# Minibinder design against a bacterial G:T/U mismatch-specific DNA glycosylase

Target sequence: MKHPFKPFFDKNSKILILGSFPSIKSRELGFYYQNKNNRFWKILEAVYHLKKGELKDIKAQKFFLKEHNIALWDVVQSCEIKNSSDSTIKNPQINDLTLILNQAKIQTIALSGKKAFELFQKSSFYQQYISSSNQGILNYAKEWDIRLLSLPSSSSANAKFKDEDLIKEYKKIKH

Starting binder: MLTEEEEMQREARRLLALALKHGVFGLSEEDKEAVREFVRRYGEPYGRSKPVRTLEFIASGLEQ

The two are predicted to dock like this:
Amino acid sequence: MKHPFKPFFDKNSKILILGSFPSIKSRELGFYYQNKNNRFWKILEAVYHLKKGELKDIKAQKFFLKEHNIALWDVVQSCEIKNSSDSTIKNPQINDLTLILNQAKIQTIALSGKKAFELFQKSSFYQQYISSSNQGILNYAKEWDIRLLSLPSSSSANAKFKDEDLIKEYKKIKH
Amino acid sequence: MLTEEEEMQREARRLLALALKHGVFGLSEEDKEAVREFVRRYGEPYGRSKPVRTLEFIASGLEQ
Repeated sequence: MKHPFKPFFDKNSKILILGSFPSIKSRELGFYYQNKNNRFWKILEAVYHLKKGELKDIKAQKFFLKEHNIALWDVVQSCEIKNSSDSTIKNPQINDLTLILNQAKIQTIALSGKKAFELFQKSSFYQQYISSSNQGILNYAKEWDIRLLSLPSSSSANAKFKDEDLIKEYKKIKH
Repeated sequence: MLTEEEEMQREARRLLALALKHGVFGLSEEDKEAVREFVRRYGEPYGRSKPVRTLEFIASGLEQ
């Protein structure tokens, strides 16, 4: 199964948030985090001090993302998956992050959930990033110093993290 | 005899190589704890360096 919709970003995007692969409901509606049991949009309302429910429809979500320079994508380009369960992902093909990184000056990449974090390690970007962390780089440019964040999954299935825990973690995308 | 910064860089190189070879979740429990200890010891004094920031990212992923 191929990822059924495009990354959401523009040239002004600074924060890239990556999940693993979209849920059934997100695939049906053609946008990220549309499963009713996903807390993602509710958490962003709290992080950005919006009214409860302000991000309930895709038009409002897209406007908000553009206003705050947030890009959304997923780690997986194609895979075999049963239902919406990340644990059933088999034979993943990993997205080439340079497709966004060549078009926007991303300052932060945040991985949402354990599966996204695990699969991100297979990307050529991560492998180059971690290898370069040990080497002296003659020229260090602030614009190329991308911060990596690991965030807990916003799914309601992630019982380890209560809403206030998620808010605390997701606030990290702003700095 | 190594300086503290040289000890930090040597340990960072060792841990990053292990994370590359095995993946973060494929690290032994001993090596996962070594990553956590590294962040506790060097996170504040060397927190702007790229190897420390990379190991902080790895450590945060272990806590998911």

All structures and effects described here came from computational prediction, and none was confirmed by experiment.

## Trial 1: A12L

The sequence containing A12L was predicted to bind the target far more loosely. In the binder's first helix, A12 had grazed target N134, whereas leucine kept no steady contact. Binder L16 also lost its packing on target I130, while binder P51 gained packing on target S133. The bulkier side chain may have shifted how the helices sat, and it was not kept.

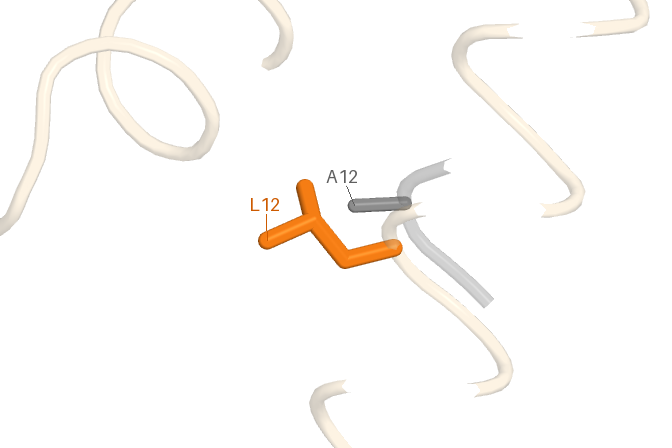
A12L, with the old side chain in gray and the new in orange; target residues, blue in these close-ups, are too distant to be drawn here. These views use one predicted model apiece and draw its polar contacts as dashes; the text follows the consensus of the predictions, so the two can differ.

## Trial 2: K50G

K50G was predicted to make the binder less sticky toward the target. K50, in the binder's third helix, had packed against target Y129 and S133, but glycine only brushed S133. Losing the long side chain probably uncovered this patch, and glycine also tends to destabilize helices. The parent sequence stayed the same.

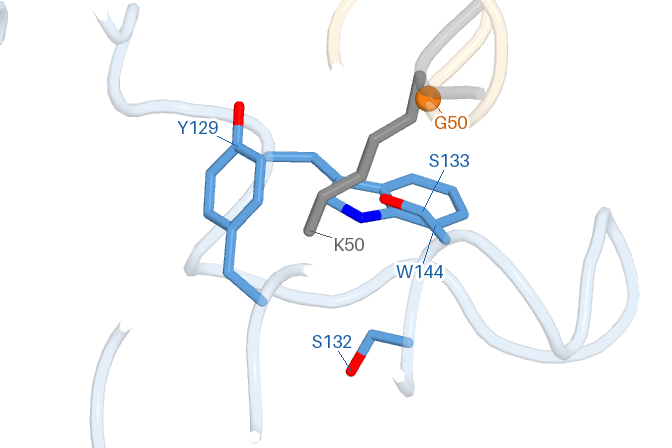
K50G with target Y129, S132, S133 and W144.

## Trial 3: L20V/R53D

With L20V/R53D, predicted binding fell far below that of the parent sequence, and the binder could not be placed with confidence. L20 in the first helix had packed on target I130, and R53 in the third had lain at the edge of contact with target D145. Valine has less reach than leucine, and aspartate would put a negative charge near another. Either could have mattered, and both were discarded.

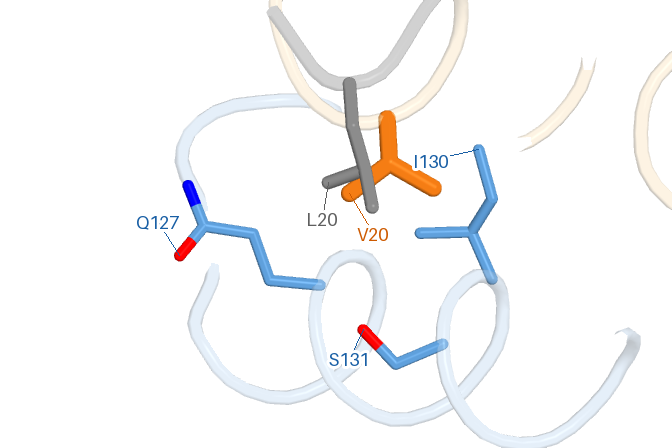
L20V, overlaid on the parent's pose, with target Q127, I130 and S131.

## Trial 4: Q64M

The sequence containing Q64M was predicted to bind about as tightly as its parent. The binder's terminal glutamine had packed on target L151 and P152, while methionine lay against target G113, K114 and F117 instead. The chain end seemed to trade one resting place for a comparable one, and Q64 was retained.

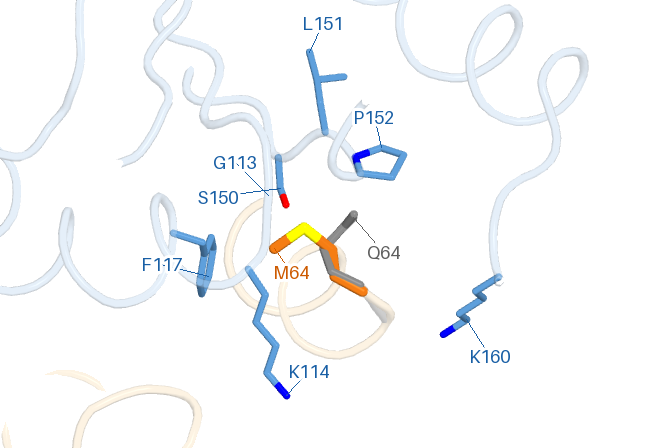
Q64M with target G113, K114, F117, L151 and P152.

## Trial 5: R13V/Q64M

R13V/Q64M left the binder less sticky in the prediction. M64 moved to the same target patch as before. In the first helix, R13 had packed on target N134, whereas valine only skimmed N134 and I137, although binder Q9 gained packing on target I137.

Because Q64M alone had been neutral, R13V was the likelier cause, perhaps through its shorter reach and poorer fit to a helix. Neither mutation was kept.

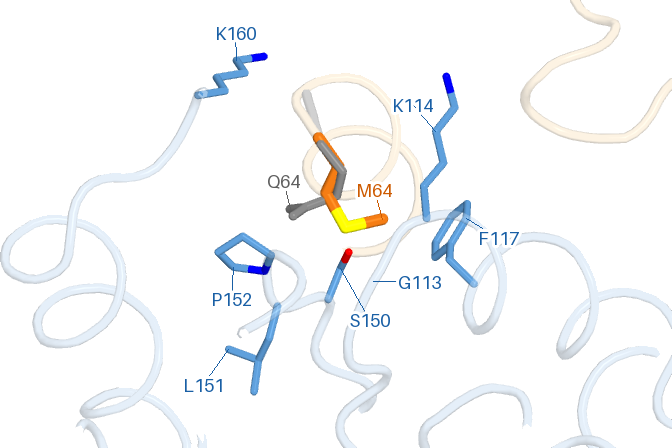
Q64M with target G113, K114, F117, L151 and P152.

## Trial 6: F25M

For F25M, computed binding was down against the parent sequence. From a binder loop, F25 had packed on K114, F117 and E118 of a target helix. Methionine kept only E118, and binder Q64 also lost target L151. A broad, flat ring apparently covered this surface better than a flexible hydrophobic chain, so F25 stayed.

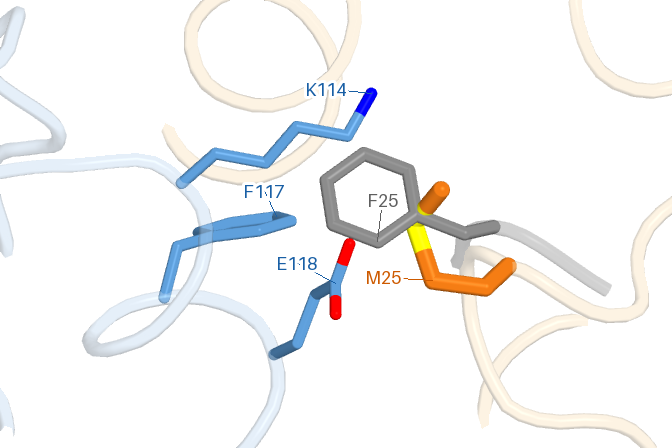
F25M with target K114, F117 and E118.

## Trial 7: F57Q

The sequence containing F57Q was expected to bind much more loosely. F57, in the binder's third helix, had occupied a largely hydrophobic pocket formed by target L111, F117, F120, Y126, L148, L149 and S150. Glutamine reached only L148 and L149, losing all the aromatic partners. Its smaller, polar side chain probably left the pocket poorly filled, and it was dropped.

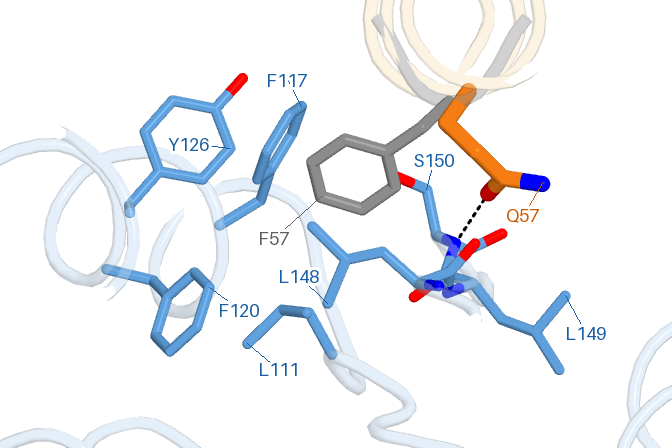
F57Q with target L111, F117, F120, Y126, L148, L149 and S150.

## Trial 8: K50R/G61P

K50R/G61P made the modelled binder stickier toward the target. Both positions lay in the third helix. Arginine kept the lysine's packing on target Y129 and S133 and added hydrogen bonds to the Y129 backbone, S132 and S133, as suits a guanidinium group with several donors. G61 had only grazed target F117 and S150, whereas the proline ring packed on F117.

The binder's tail rearranged too. Q64 gained hydrogen bonds with target K114 and the S150 backbone, and packed on target F161 while leaving L151. Binder E63 lost its backbone hydrogen bond to target K160, and binder L16 lost target N134. Neither mutation was tested alone, so the gain belonged to the pair, which entered the parent sequence.

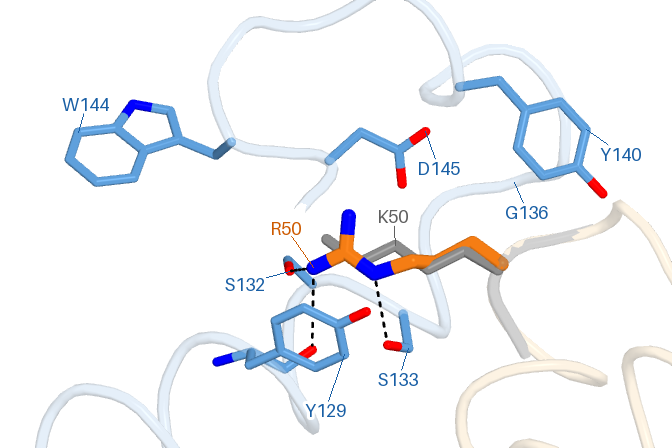
K50R with target Y129, S132, S133, W144 and D145.

## Trial 9: G23Y/R48H

With G23Y/R48H, predicted binding dropped sharply, and no reliable complex emerged. Both sites were in binder loops, where G23 had lightly touched target Q121 and R48 had made no steady contact. Those sparse contacts did not explain the loss. Tyrosine may have distorted the loop carrying binder V24 and F25, but a role for R48H could not be excluded. Both were set aside.

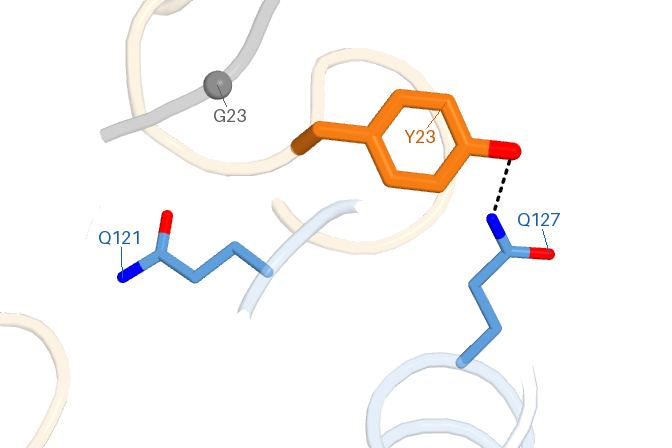
G23Y with target Q121 and Q127.

## Trial 10: L20S/Y46I

The sequence containing L20S/Y46I was predicted to bind far more loosely, with no dependable pose. Binder L20 had packed on target Q127 and I130, which a small, polar serine would struggle to cover. Y46, in a binder loop, had no steady target contact but might have supported the fold. The effects could not be separated, and the parent sequence was retained.

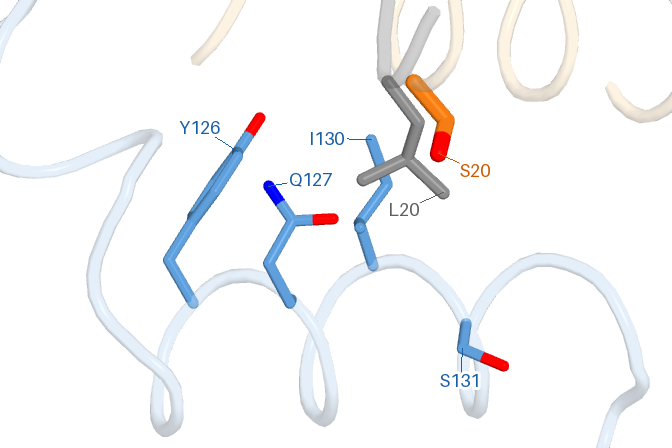
L20S with target Y126, Q127, I130 and S131.

## Trial 11: S60A

S60A was predicted to render the binder stickier. Serine and alanine at this third-helix position both made only glancing contact with target S150, so direct contacts did not explain the gain. Nearby, the backbone hydrogen bond to target K160 passed from binder Q64 to E63. Alanine favors helices more than serine does and may have steadied the binder's end. S60A joined K50R/G61P in the parent sequence.

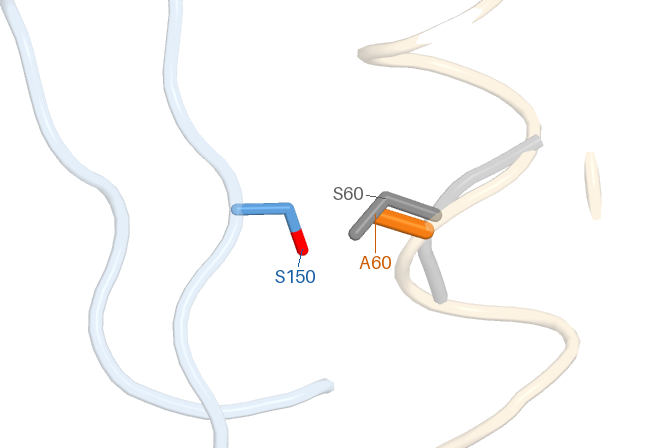
S60A with target S150.

## Trial 12: F25Y/F57L

For F25Y/F57L, computed binding was far below the parent's, and the binder's position became uncertain. Binder F25 had covered target K114, F117 and E118, and binder F57 had filled the hydrophobic pocket. Tyrosine added a hydroxyl to the first ring, while leucine replaced the second with a smaller side chain. An underfilled pocket would agree with the F57Q result, though F25Y could also have contributed. Neither was carried forward.

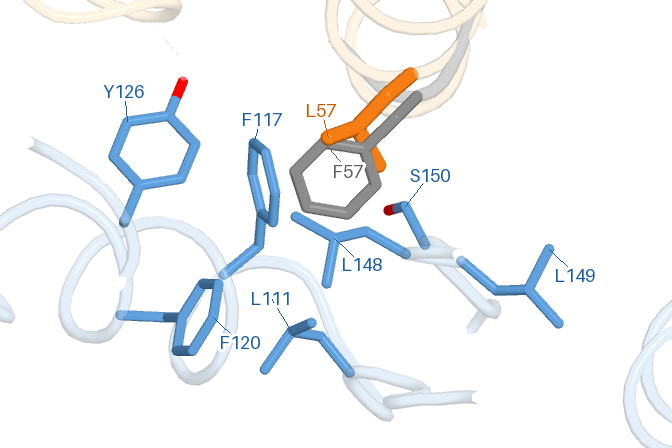
F57L with target L111, F117, F120, Y126, L148, L149 and S150.

## Trial 13: G23V/Q64V

The sequence containing G23V/Q64V was expected to bind much more loosely and had no trustworthy pose. Binder Q64 had packed on target K114, P152 and F161 and hydrogen-bonded with K114 and S150. Valine could offer no side-chain hydrogen bonds, and at position 23, near target Q121, it would restrict the loop far more than glycine. Both variants replacing G23 fared badly, but each carried a second mutation. The pair was dropped.

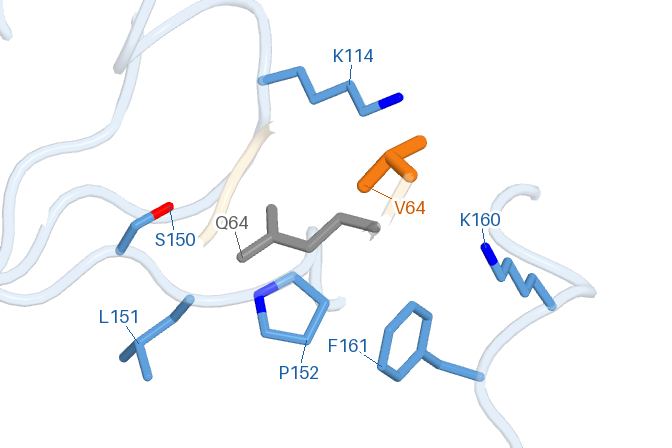
Q64V, overlaid on the parent's pose, with target K114, S150, P152, K160 and F161.

## Trial 14: F25K

F25K made the binder far less sticky in the prediction, leaving it without a well-defined placement. Lysine removed the ring that had rested on target K114, F117 and E118, and the possibility of pairing with E118 did not make up for it. Together with F25M, this suggested that the site needed aromatic packing, with a positive charge near target K114 perhaps adding to the cost. F25 was retained.

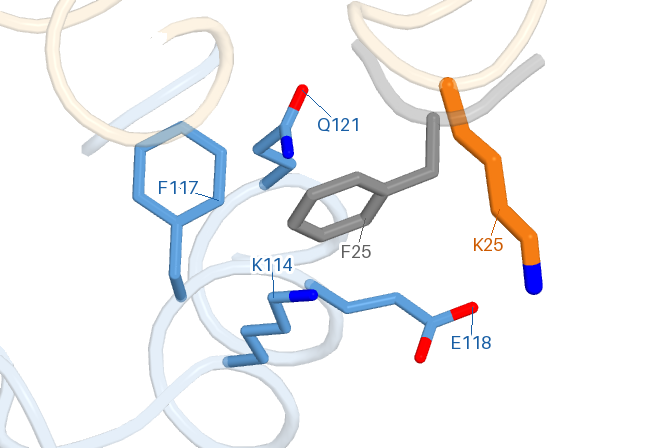
F25K with target K114, F117, E118 and Q121.

## Trial 15: Q9S/R50N

With Q9S/R50N, predicted binding was down steeply, and the complex could not be modelled confidently. Q9 in the binder's first helix had made no steady contact, whereas binder R50 had packed on and hydrogen-bonded to target Y129 and S133. Asparagine is polar but probably too short to do the same. That made R50N the more plausible cause, though it was not isolated. Neither mutation was kept.

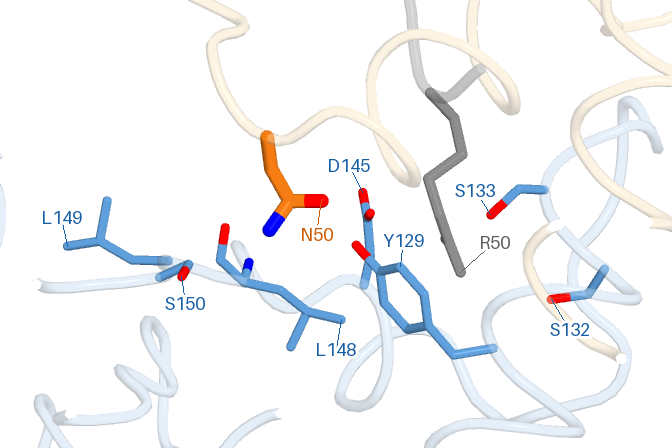
R50N, overlaid on the parent's pose, with target Y129, S132, S133 and D145.

## Trial 16: L20E/R50L

The sequence containing L20E/R50L was predicted to bind far more loosely. Binder E20 still packed on target I130 but lost Q127, and it placed a charge beside a hydrophobic side chain. Binder L50 packed on target Y129, S133 and W144 but lacked the arginine's hydrogen bonds. A new hydrogen bond from binder R53 to the target W144 backbone did not compensate. Either mutation could have driven the loss, and both were discarded.

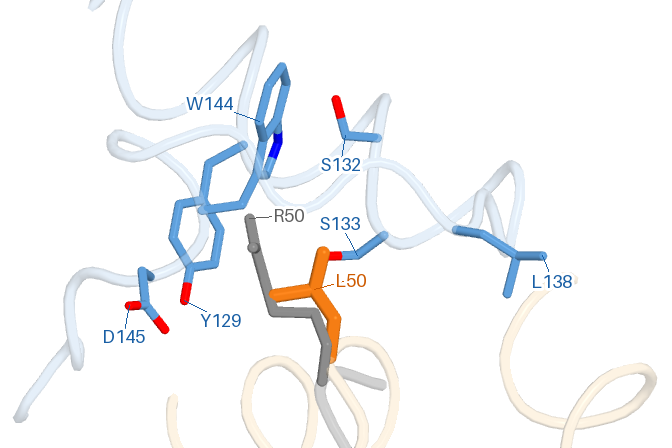
R50L with target Y129, S132, S133, W144 and D145.

## Final design and what the target favors

The best design carried K50R/S60A/G61P and was predicted to bind far more tightly than the starting binder.

Final binder: MLTEEEEMQREARRLLALALKHGVFGLSEEDKEAVREFVRRYGEPYGRSRPVRTLEFIAAPLEQ

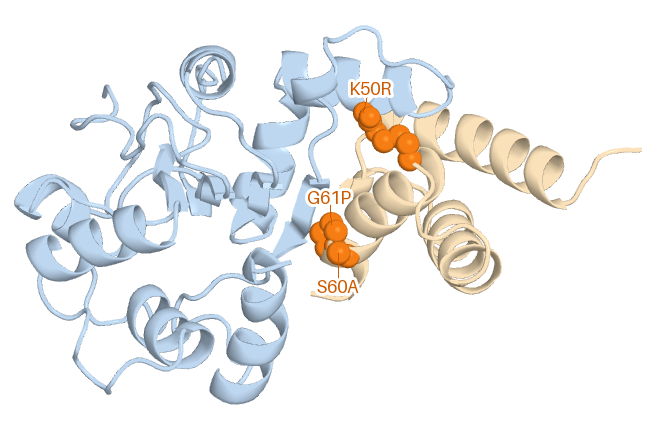
The final complex, with the target in pale blue, the binder in pale orange and the side chains changed by K50R/S60A/G61P as orange spheres.

The predictions favored phenylalanine at two binder positions: F57 in the pocket lined by target L111, F117, F120 and Y126, and F25 against target K114, F117 and E118. Position 50 appeared to need a long side chain able to both pack on and hydrogen-bond to target Y129 and S133. Arginine there, together with P61 against target F117, was favored, as was alanine at position 60.

Around these, binder R13 rested on target N134, binder L16 and L20 on target I130, and binder V24 on target F117 and Q121. Binder R53 formed a salt bridge with target D145, and binder T54 and Q64 hydrogen-bonded to target S133 and S150, respectively.

The predictions argued against leucine at binder position 12, glycine at 50, methionine or lysine at 25, glutamine at 57 and probably valine at 13. Replacing L20 or G23 also looked unfavorable, although that evidence came only from paired mutations.